# Reading a minibinder's interface with a pyrimidine dimer DNA glycosylase

The target is pyrimidine dimer DNA glycosylase/AP lyase, an enzyme that repairs ultraviolet damage in DNA. The site considered here is mostly helical, with a short strand and some loops.

Target sequence: MRLWHKDLIDVLPRQQLLAQWRELCSIYSKEDRHILINFIYDYPPNHFYTYSLLVIDEMRKRGYKISESSYKRFTDYFQNRKFKKINIQTLYNNKMNDRYLYQCYHNLQEKYDCNSIKEFEWALIENKLKEKITVTEK

Starting binder, 89 residues: LPELKKRAANLVLAFIRAGSSPSYRSKLEEAKLLVDRIEAKMEAEAIAAGEKPPDPDYEPDGSVTEAEFEAELEALQAEFVQILKEENQ

Computed backbone of the complex, before any changes:
């Protein structure tokens, strides 16, 4: 269980995006504490709220169905407090830095090497990283 | 639908491999979303029929210019819309 880097959400392969939503729903239900996700409890809750919206937004753009029950778990988790969205550049910025991006990229690369990611899905991921590297080098 | 998904996915791949310019980022996103929407439709139909969704092979042989990309994307979008309209009749 992990949170994919914020900059990879719009290029996640279908399987990884659907799994990310299921993992968020598990956190909404239990406040799960796992070594790879415990960092979310170190930030103000509006980071997790904003990240959740990134995943929901991408699923809706792709036409993936979000059940009413799973969406209710999301809203119930946050309904005791109204959270202001934060700017994407500041979203988990100390955790989701360039090193974390490359760790996520290499994890996706292992899946591609094992034939679990389609060629066009991998091409989109590589294109995204190519754009990020170019910006960083400038 | 599986053939349409295959054509759309191959278009995305061919365009990226041809070295798509940053000015086409929005059109590339449209093409990616078309693939995703076709796939979502195929899965919904497979679930309703109690079957596994089909998973066609993807390996384009060649590249595509920006003009060819736009023309084919528009054609694929129109074909998908037509399929949806026929199902609603």

All structures, and the effect of every swap on binding, come from computer modelling rather than measurement. Each mutant is made from the baseline, the best binder so far, and compared with it. The starting binder has no reliably predicted position on the target, so its contacts are unknown.

## 1. Position 28

What does L to P at position 28, in the binder's second helix, do?

The swap is predicted to be deleterious, and the binder's placement stays uncertain. Proline lacks the backbone NH that a helix relies on, which may be the cost.

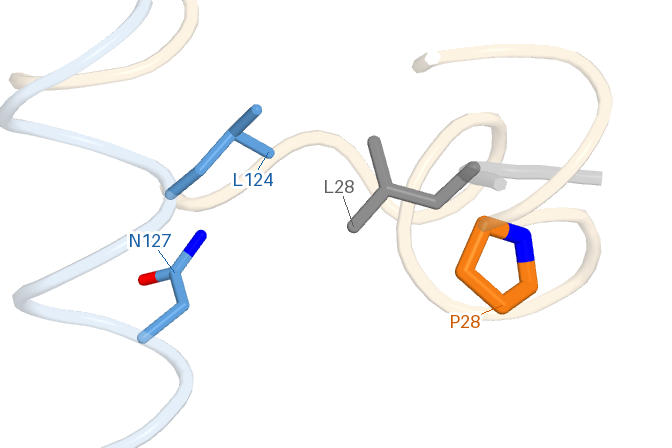
L to P at position 28 near target L124 and N127, with the old side chain gray, the new one orange and target residues blue. Throughout, dashed lines are the polar contacts of just the one model drawn; the text goes by what most predictions agree on, which may be fewer bonds.

## 2. Positions 16 and 55

How does the binder fare with I to V at position 16, in the first helix, and D to N at position 55, in a loop?

Predicted binding is weaker. One swap trims a hydrophobic side chain and the other removes a charge, but no dependable pose shows which matters.

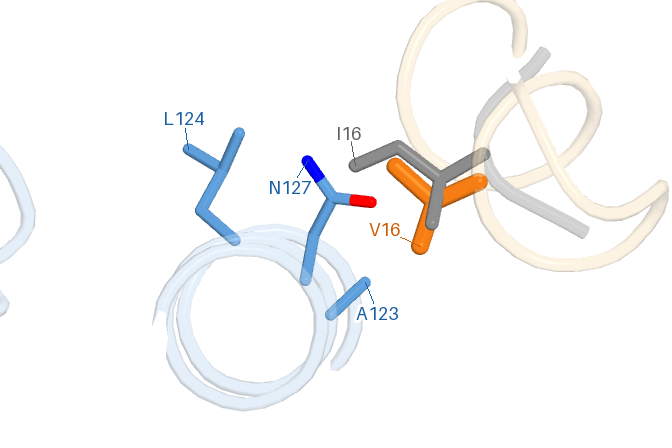
I to V at position 16, with target A123, L124 and N127.

## 3. Positions 17, 29, 32 and 39

What if the first helix takes R to N at position 17, while the second takes E to K at 29, K to N at 32 and E to D at 39?

This reshuffling of charges is expected to hurt. The binder still finds no settled position, leaving the cause open.

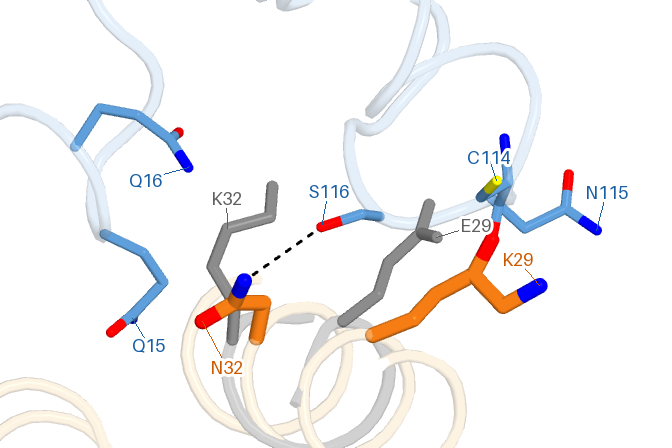
K to N at 32 and E to K at 29, with the old binder overlaid on the new pose near target Q15, Q16 and C114 to S116.

## 4. Position 37

Does R to K at position 37, which keeps a positive charge on the second helix, make a difference?

The predicted effect is negative. Docking remains uncertain, so contacts offer no explanation.

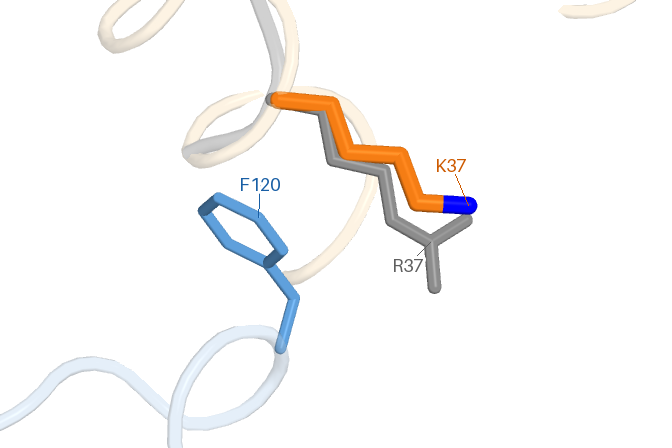
R to K at position 37, with the old binder overlaid on the new pose near target F120.

## 5. Positions 9, 13, 28 and 43

What follows from A to Q at position 9 and L to I at 13 in the first helix, with L to Q at 28 and E to M at 43 in the second?

Binding is predicted to weaken, again without a trustworthy pose to interpret. The starting binder remains the baseline.

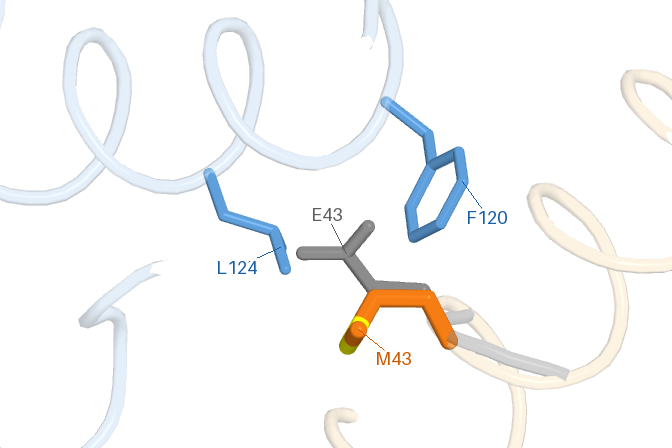
E to M at position 43, with the old binder overlaid on the new pose near target F120 and L124.

## 6. Positions 36 and 39

What about D to M at position 36 and E to D at 39, about a turn apart on the second helix?

The modelled interface improves greatly, and this mutant becomes the baseline. The binder now has a well-defined pose, with M36 against target R62 and D39 just reaching target R14. Methionine may suit the hydrocarbon stretch of the arginine side chain, although the two swaps are not tested separately.

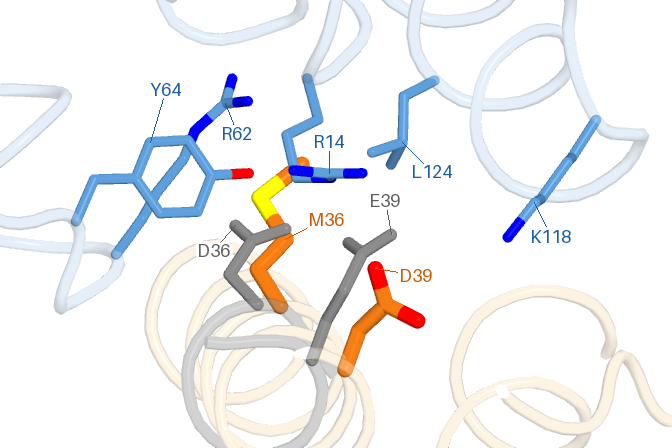
D to M at 36 and E to D at 39, with target R14, R62, Y64, K118 and L124.

## 7. Positions 32, 35, 40 and 55

On the second helix, K32 hydrogen-bonds to the backbone of target D10, forms a salt bridge with E58, rests on L124 and lies near the like-charged R62. Binder V35, A40 and loop residue D55 touch target F120, Y64 and K118, respectively. What happens with K to F at position 32, V to I at 35, A to K at 40 and D to Q at 55?

Predicted binding is far weaker, and the defined pose is lost. Phenylalanine cannot make lysine's polar bonds, and a lysine may crowd the space alanine occupied, but any of the swaps could contribute.

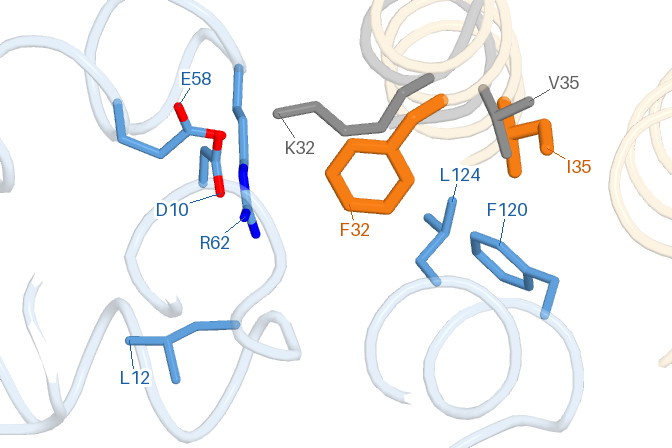
K to F at 32 and V to I at 35, with target D10, E58, R62, F120 and L124.

## 8. Positions 9, 33, 36 and 55

Binder A9 sits against target F120, L33 against K61 and R62, M36 against R62, and D55 against K118. How do A to L at position 9, L to Q at 33, M to W at 36 and D to S at 55 affect this arrangement?

They are expected to hurt badly, leaving no reliable placement. Extra bulk at 9 or 36 might not fit, and glutamine may cover the target's side chains less well than leucine.

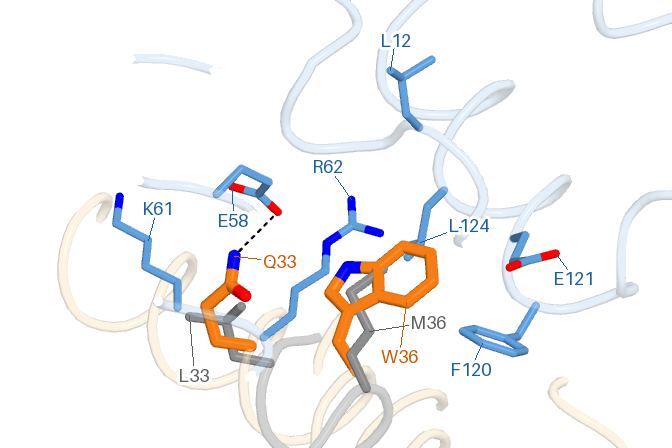
M to W at 36 and L to Q at 33, with target E58, K61, R62, F120 and L124.

## 9. Position 35

Binder V35 leans on target F120. What does V to A at position 35 do on its own?

The swap is predicted to be deleterious. Alanine still meets F120, and the neighbors adjust: binder V12 leaves F120 for L124, I16 reaches L124, and M36 reaches F120. The smaller side chain may cover the ring less fully in this setting.

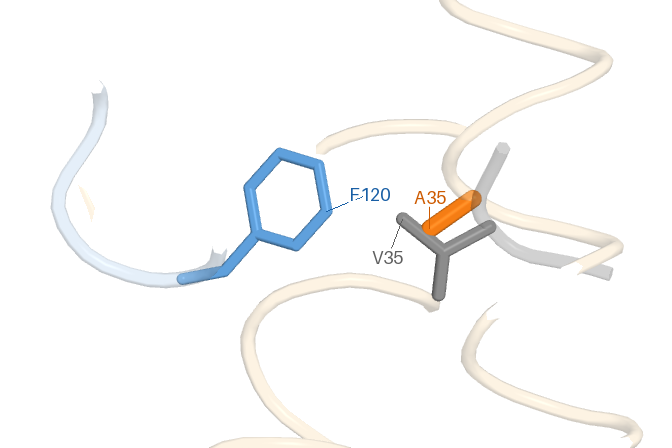
V to A at position 35, with target F120.

## 10. Position 2

Binder P2, at the start of the first helix, has no lasting contact with the target. What comes of P to S at position 2?

It is predicted to be beneficial, and S2 joins the baseline. Serine makes no lasting contact either, so the interface does not explain the gain.

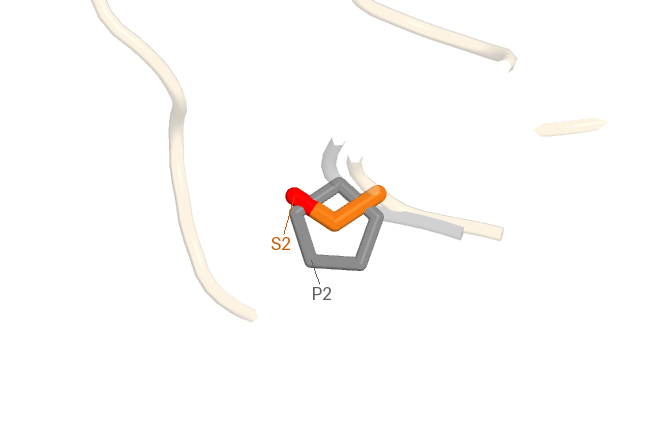
P to S at position 2, with no target residue close enough to draw.

## 11. Positions 24, 33, 39 and 75

Binder L33 lies against target K61 and R62, and D39 forms a salt bridge with target R14 in the current baseline. Y24 in the second helix and A75 in the third make no steady contact. What results from Y to L at position 24, L to Y at 33, D to E at 39 and A to R at 75?

Predicted binding is much stronger, and all of these swaps carry forward. Y33 keeps leucine's contacts and adds packing and a hydrogen bond with target E58. The restored E39 rests on target R14 and F120 and pairs with K118, though it nears the like-charged E121. L24 and R75 stay out of contact.

The pose also shifts. Binder V12 moves from target F120 to L124, I16 meets A123 and L124, and K32 loses its bridge to target E58, while binder E29 escapes that same acid. Tyrosine's combination of ring and hydroxyl plausibly suits this charged patch, but no swap can take sole credit.

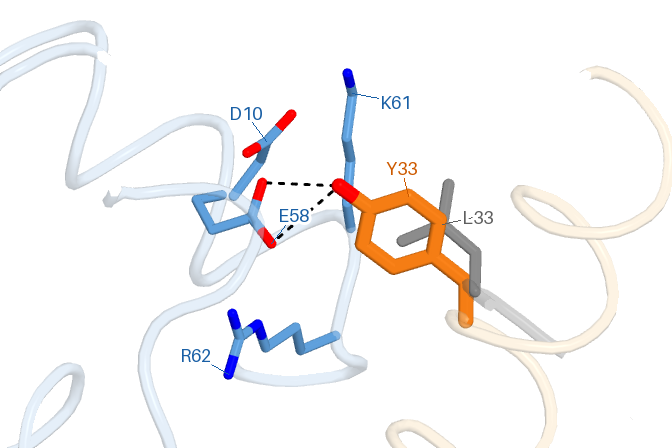
L to Y at position 33, with target D10, E58, K61 and R62.

## 12. Positions 5, 35, 53 and 77

Binder K5 lies near the like-charged target K118 and V35 touches F120, while P53 in a loop and Q77 in the third helix have no steady partner. What is the effect of K to S at position 5, V to A at 35, P to K at 53 and Q to E at 77?

The set is predicted to be neutral, so the baseline stands. S5 removes the charge conflict, A35 retains F120, and binder V12 returns to that ring. Alanine's earlier predicted cost may be offset here, or may depend on the pose.

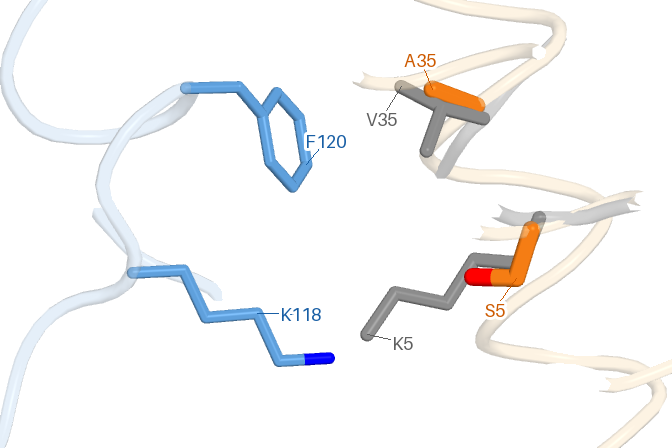
V to A at 35 and K to S at 5, with target K118 and F120.

## 13. Position 28

Binder L28 only grazes target L124 and N127. What does L to E at position 28 change?

Predicted binding is about the same, and the swap is not kept. E28 hydrogen-bonds to target N127 and binder R25 pairs with target E131, but binder V12 and E39 lose contact with L124 and F120. The polar gains may simply balance the lost packing.

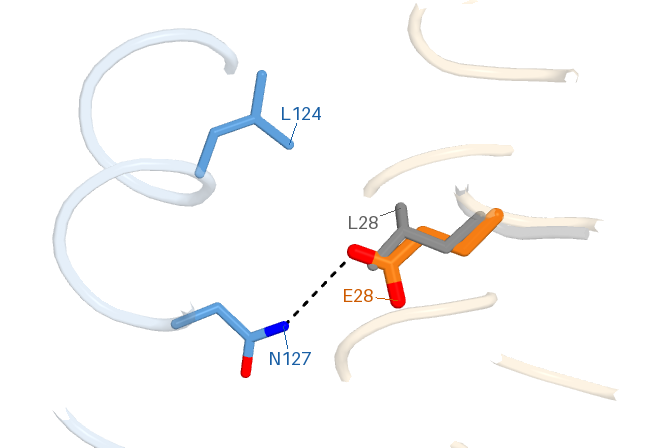
L to E at position 28, with target L124 and N127.

## 14. Positions 12, 36, 57 and 59

Binder V12 touches target L124, and M36 touches R62. Loop residue D57 hydrogen-bonds through its backbone to target W21 and S67, and also bonds to S70, rests on C25 and forms a salt bridge with R73. Binder E59, in a strand, pairs backbones with target K65. What follows from V to T at position 12, M to E at 36, D to L at 57 and E to W at 59?

The modelled interface deteriorates sharply, and the pose becomes uncertain. Leucine cannot reproduce aspartate's polar side-chain bonds, and two hydrophobic contact residues turn polar. Either could be responsible, as could the bulky tryptophan.

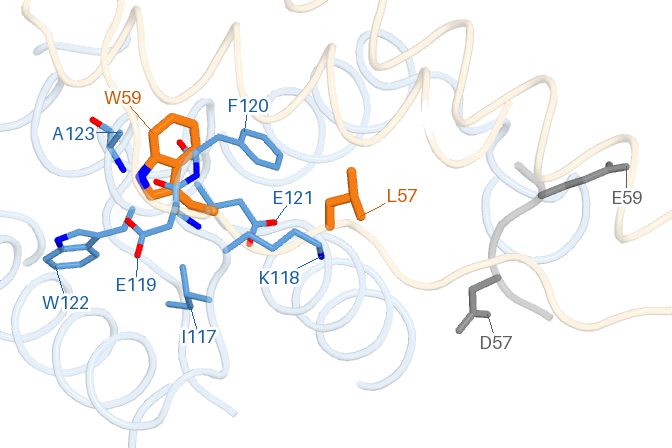
D to L at 57 and E to W at 59, with the mutant overlaid on the earlier pose near target I117 to A123.

## 15. Positions 12 and 35

Binder V12 and V35 rest on target L124 and F120, respectively. How do V to I at position 12 and V to P at 35 fare?

The predicted effect is negligible, leaving the baseline unchanged. Both new residues keep those partners. Binder E39 loses K118 and F120, while K32 gains a bridge to target D10 and M36 reaches F120. This patch appears to accept more than one nonpolar shape.

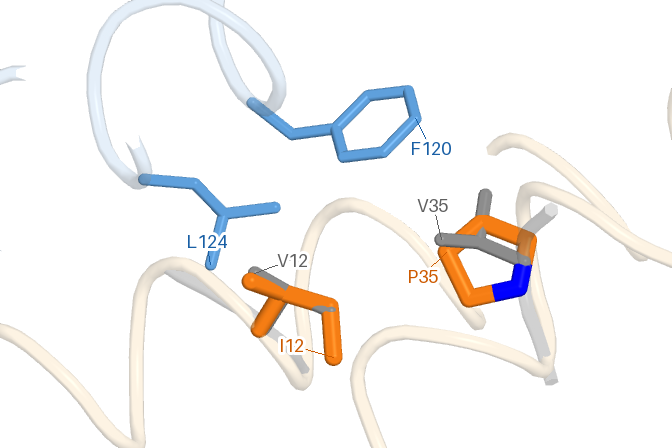
V to I at 12 and V to P at 35, with target F120 and L124.

## 16. Position 59

Binder E59 shares a backbone hydrogen bond with target K65. What does reversing its charge, E to R at position 59, do?

The swap is predicted to be neutral and is not adopted. R59 keeps the bond, which suggests that the backbone matters more here than the charge.

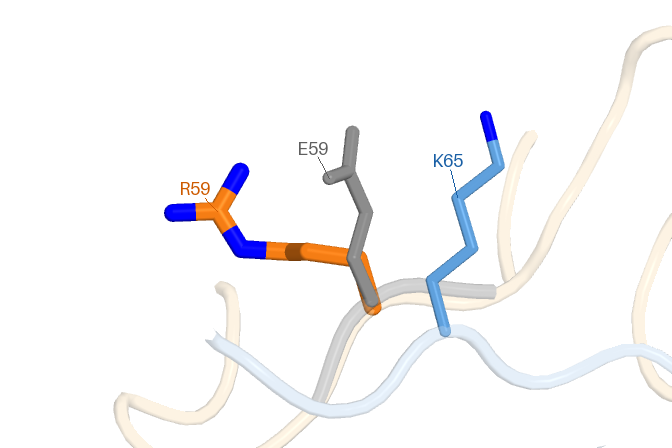
E to R at position 59, with target K65.

## 17. Positions 40, 43, 58 and 59

Binder A40 touches target G63 and Y64, and E43 forms a salt bridge with R14 and a hydrogen bond with Y64. In the binder's strand, Y58 nestles among target L18, W21, M59 and Y64, and E59 pairs with K65. What happens with A to I at position 40, E to S at 43, Y to E at 58 and E to D at 59?

The combination is expected to hurt, so the baseline stays. I40 and D59 preserve the old contacts, while S43 keeps only a hydrogen bond to R14. E58 of the binder gains a bridge to R14 but loses W21 and M59, and binder P56 and D57 lose backbone bonds to target S67 and W21. Putting a charge in place of a ring in this hydrophobic pocket is a likely cost, though it is not tested alone.

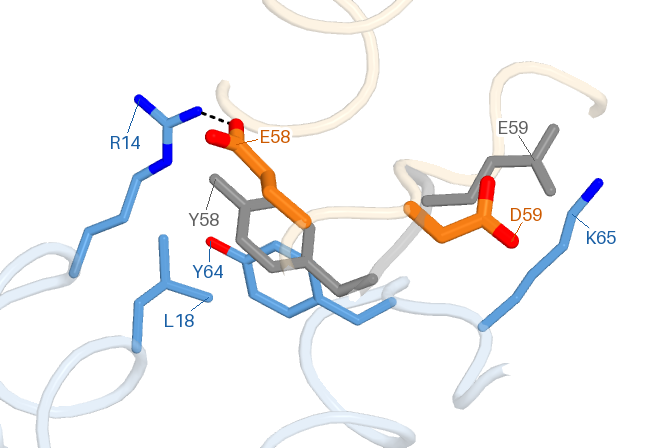
Y to E at 58 and E to D at 59, with the old binder overlaid on the new pose near target R14, L18, Y64 and K65.

## 18. Positions 43 and 61

Binder E43 engages target R14 and Y64, while loop residue D61 pairs backbones with target G63 and touches K65. What if both become amides, E to Q at position 43 and D to N at 61?

Predicted binding hardly changes, and the baseline is retained. Q43 hydrogen-bonds to both R14 and Y64, and N61 keeps G63 while losing K65. Hydrogen bonding appears sufficient without these charges.

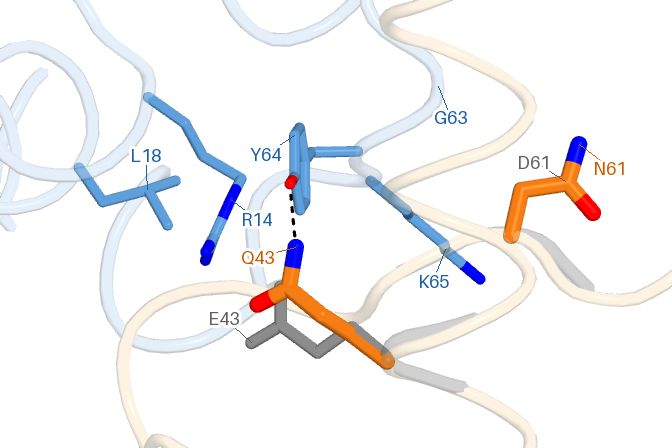
E to Q at 43 and D to N at 61, with target R14, L18, G63, Y64 and K65.

## The resulting design

Mutant 11 is the best overall, with a confidently modelled interface and far stronger predicted binding than the start. It carries P to S at position 2, Y to L at 24, L to Y at 33, D to M at 36 and A to R at 75. Position 39 is back to its original E.

Final sequence: LSELKKRAANLVLAFIRAGSSPSLRSKLEEAKYLVMRIEAKMEAEAIAAGEKPPDPDYEPDGSVTEAEFEAELERLQAEFVQILKEENQ

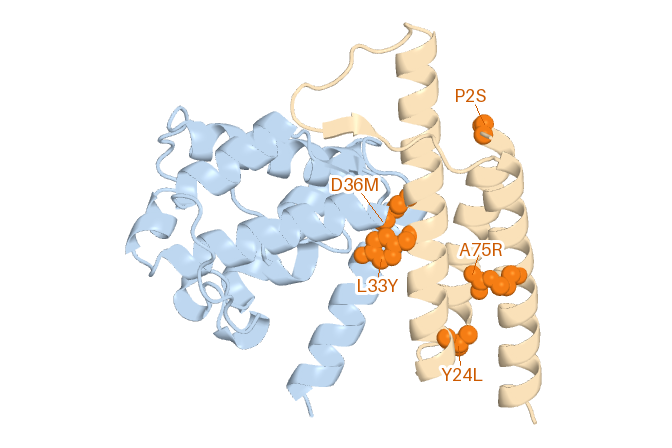
The final complex, with the target pale blue, the binder pale orange and side chains that differ from the start as orange spheres.

## What this target wants

The predictions favor nonpolar side chains at binder positions 9, 12, 13, 16 and 35, covering target F120, A123 and L124. Along the second helix, they favor K32 by target D10, Y33 across E58, K61 and R62, and M36 against R62. Binder E39 reaches target K118, and position 43 can use either an acid or an amide to bond with R14 and Y64.

In the binder's loop and strand, the favored arrangement has an acidic D57 by target S70 and R73, and an aromatic Y58 among L18, W21, M59 and Y64. Positions 59 and 61 pair with the target's backbone and appear less particular about charge.

The predictions discourage combinations that strip the polar groups from 32 or 57, put a charge at 36 or 58, or add a very bulky residue at 36. Because those swaps come in groups, each warning is tentative. A new hydrogen bond or salt bridge does not by itself improve predicted binding, particularly when packing is lost elsewhere.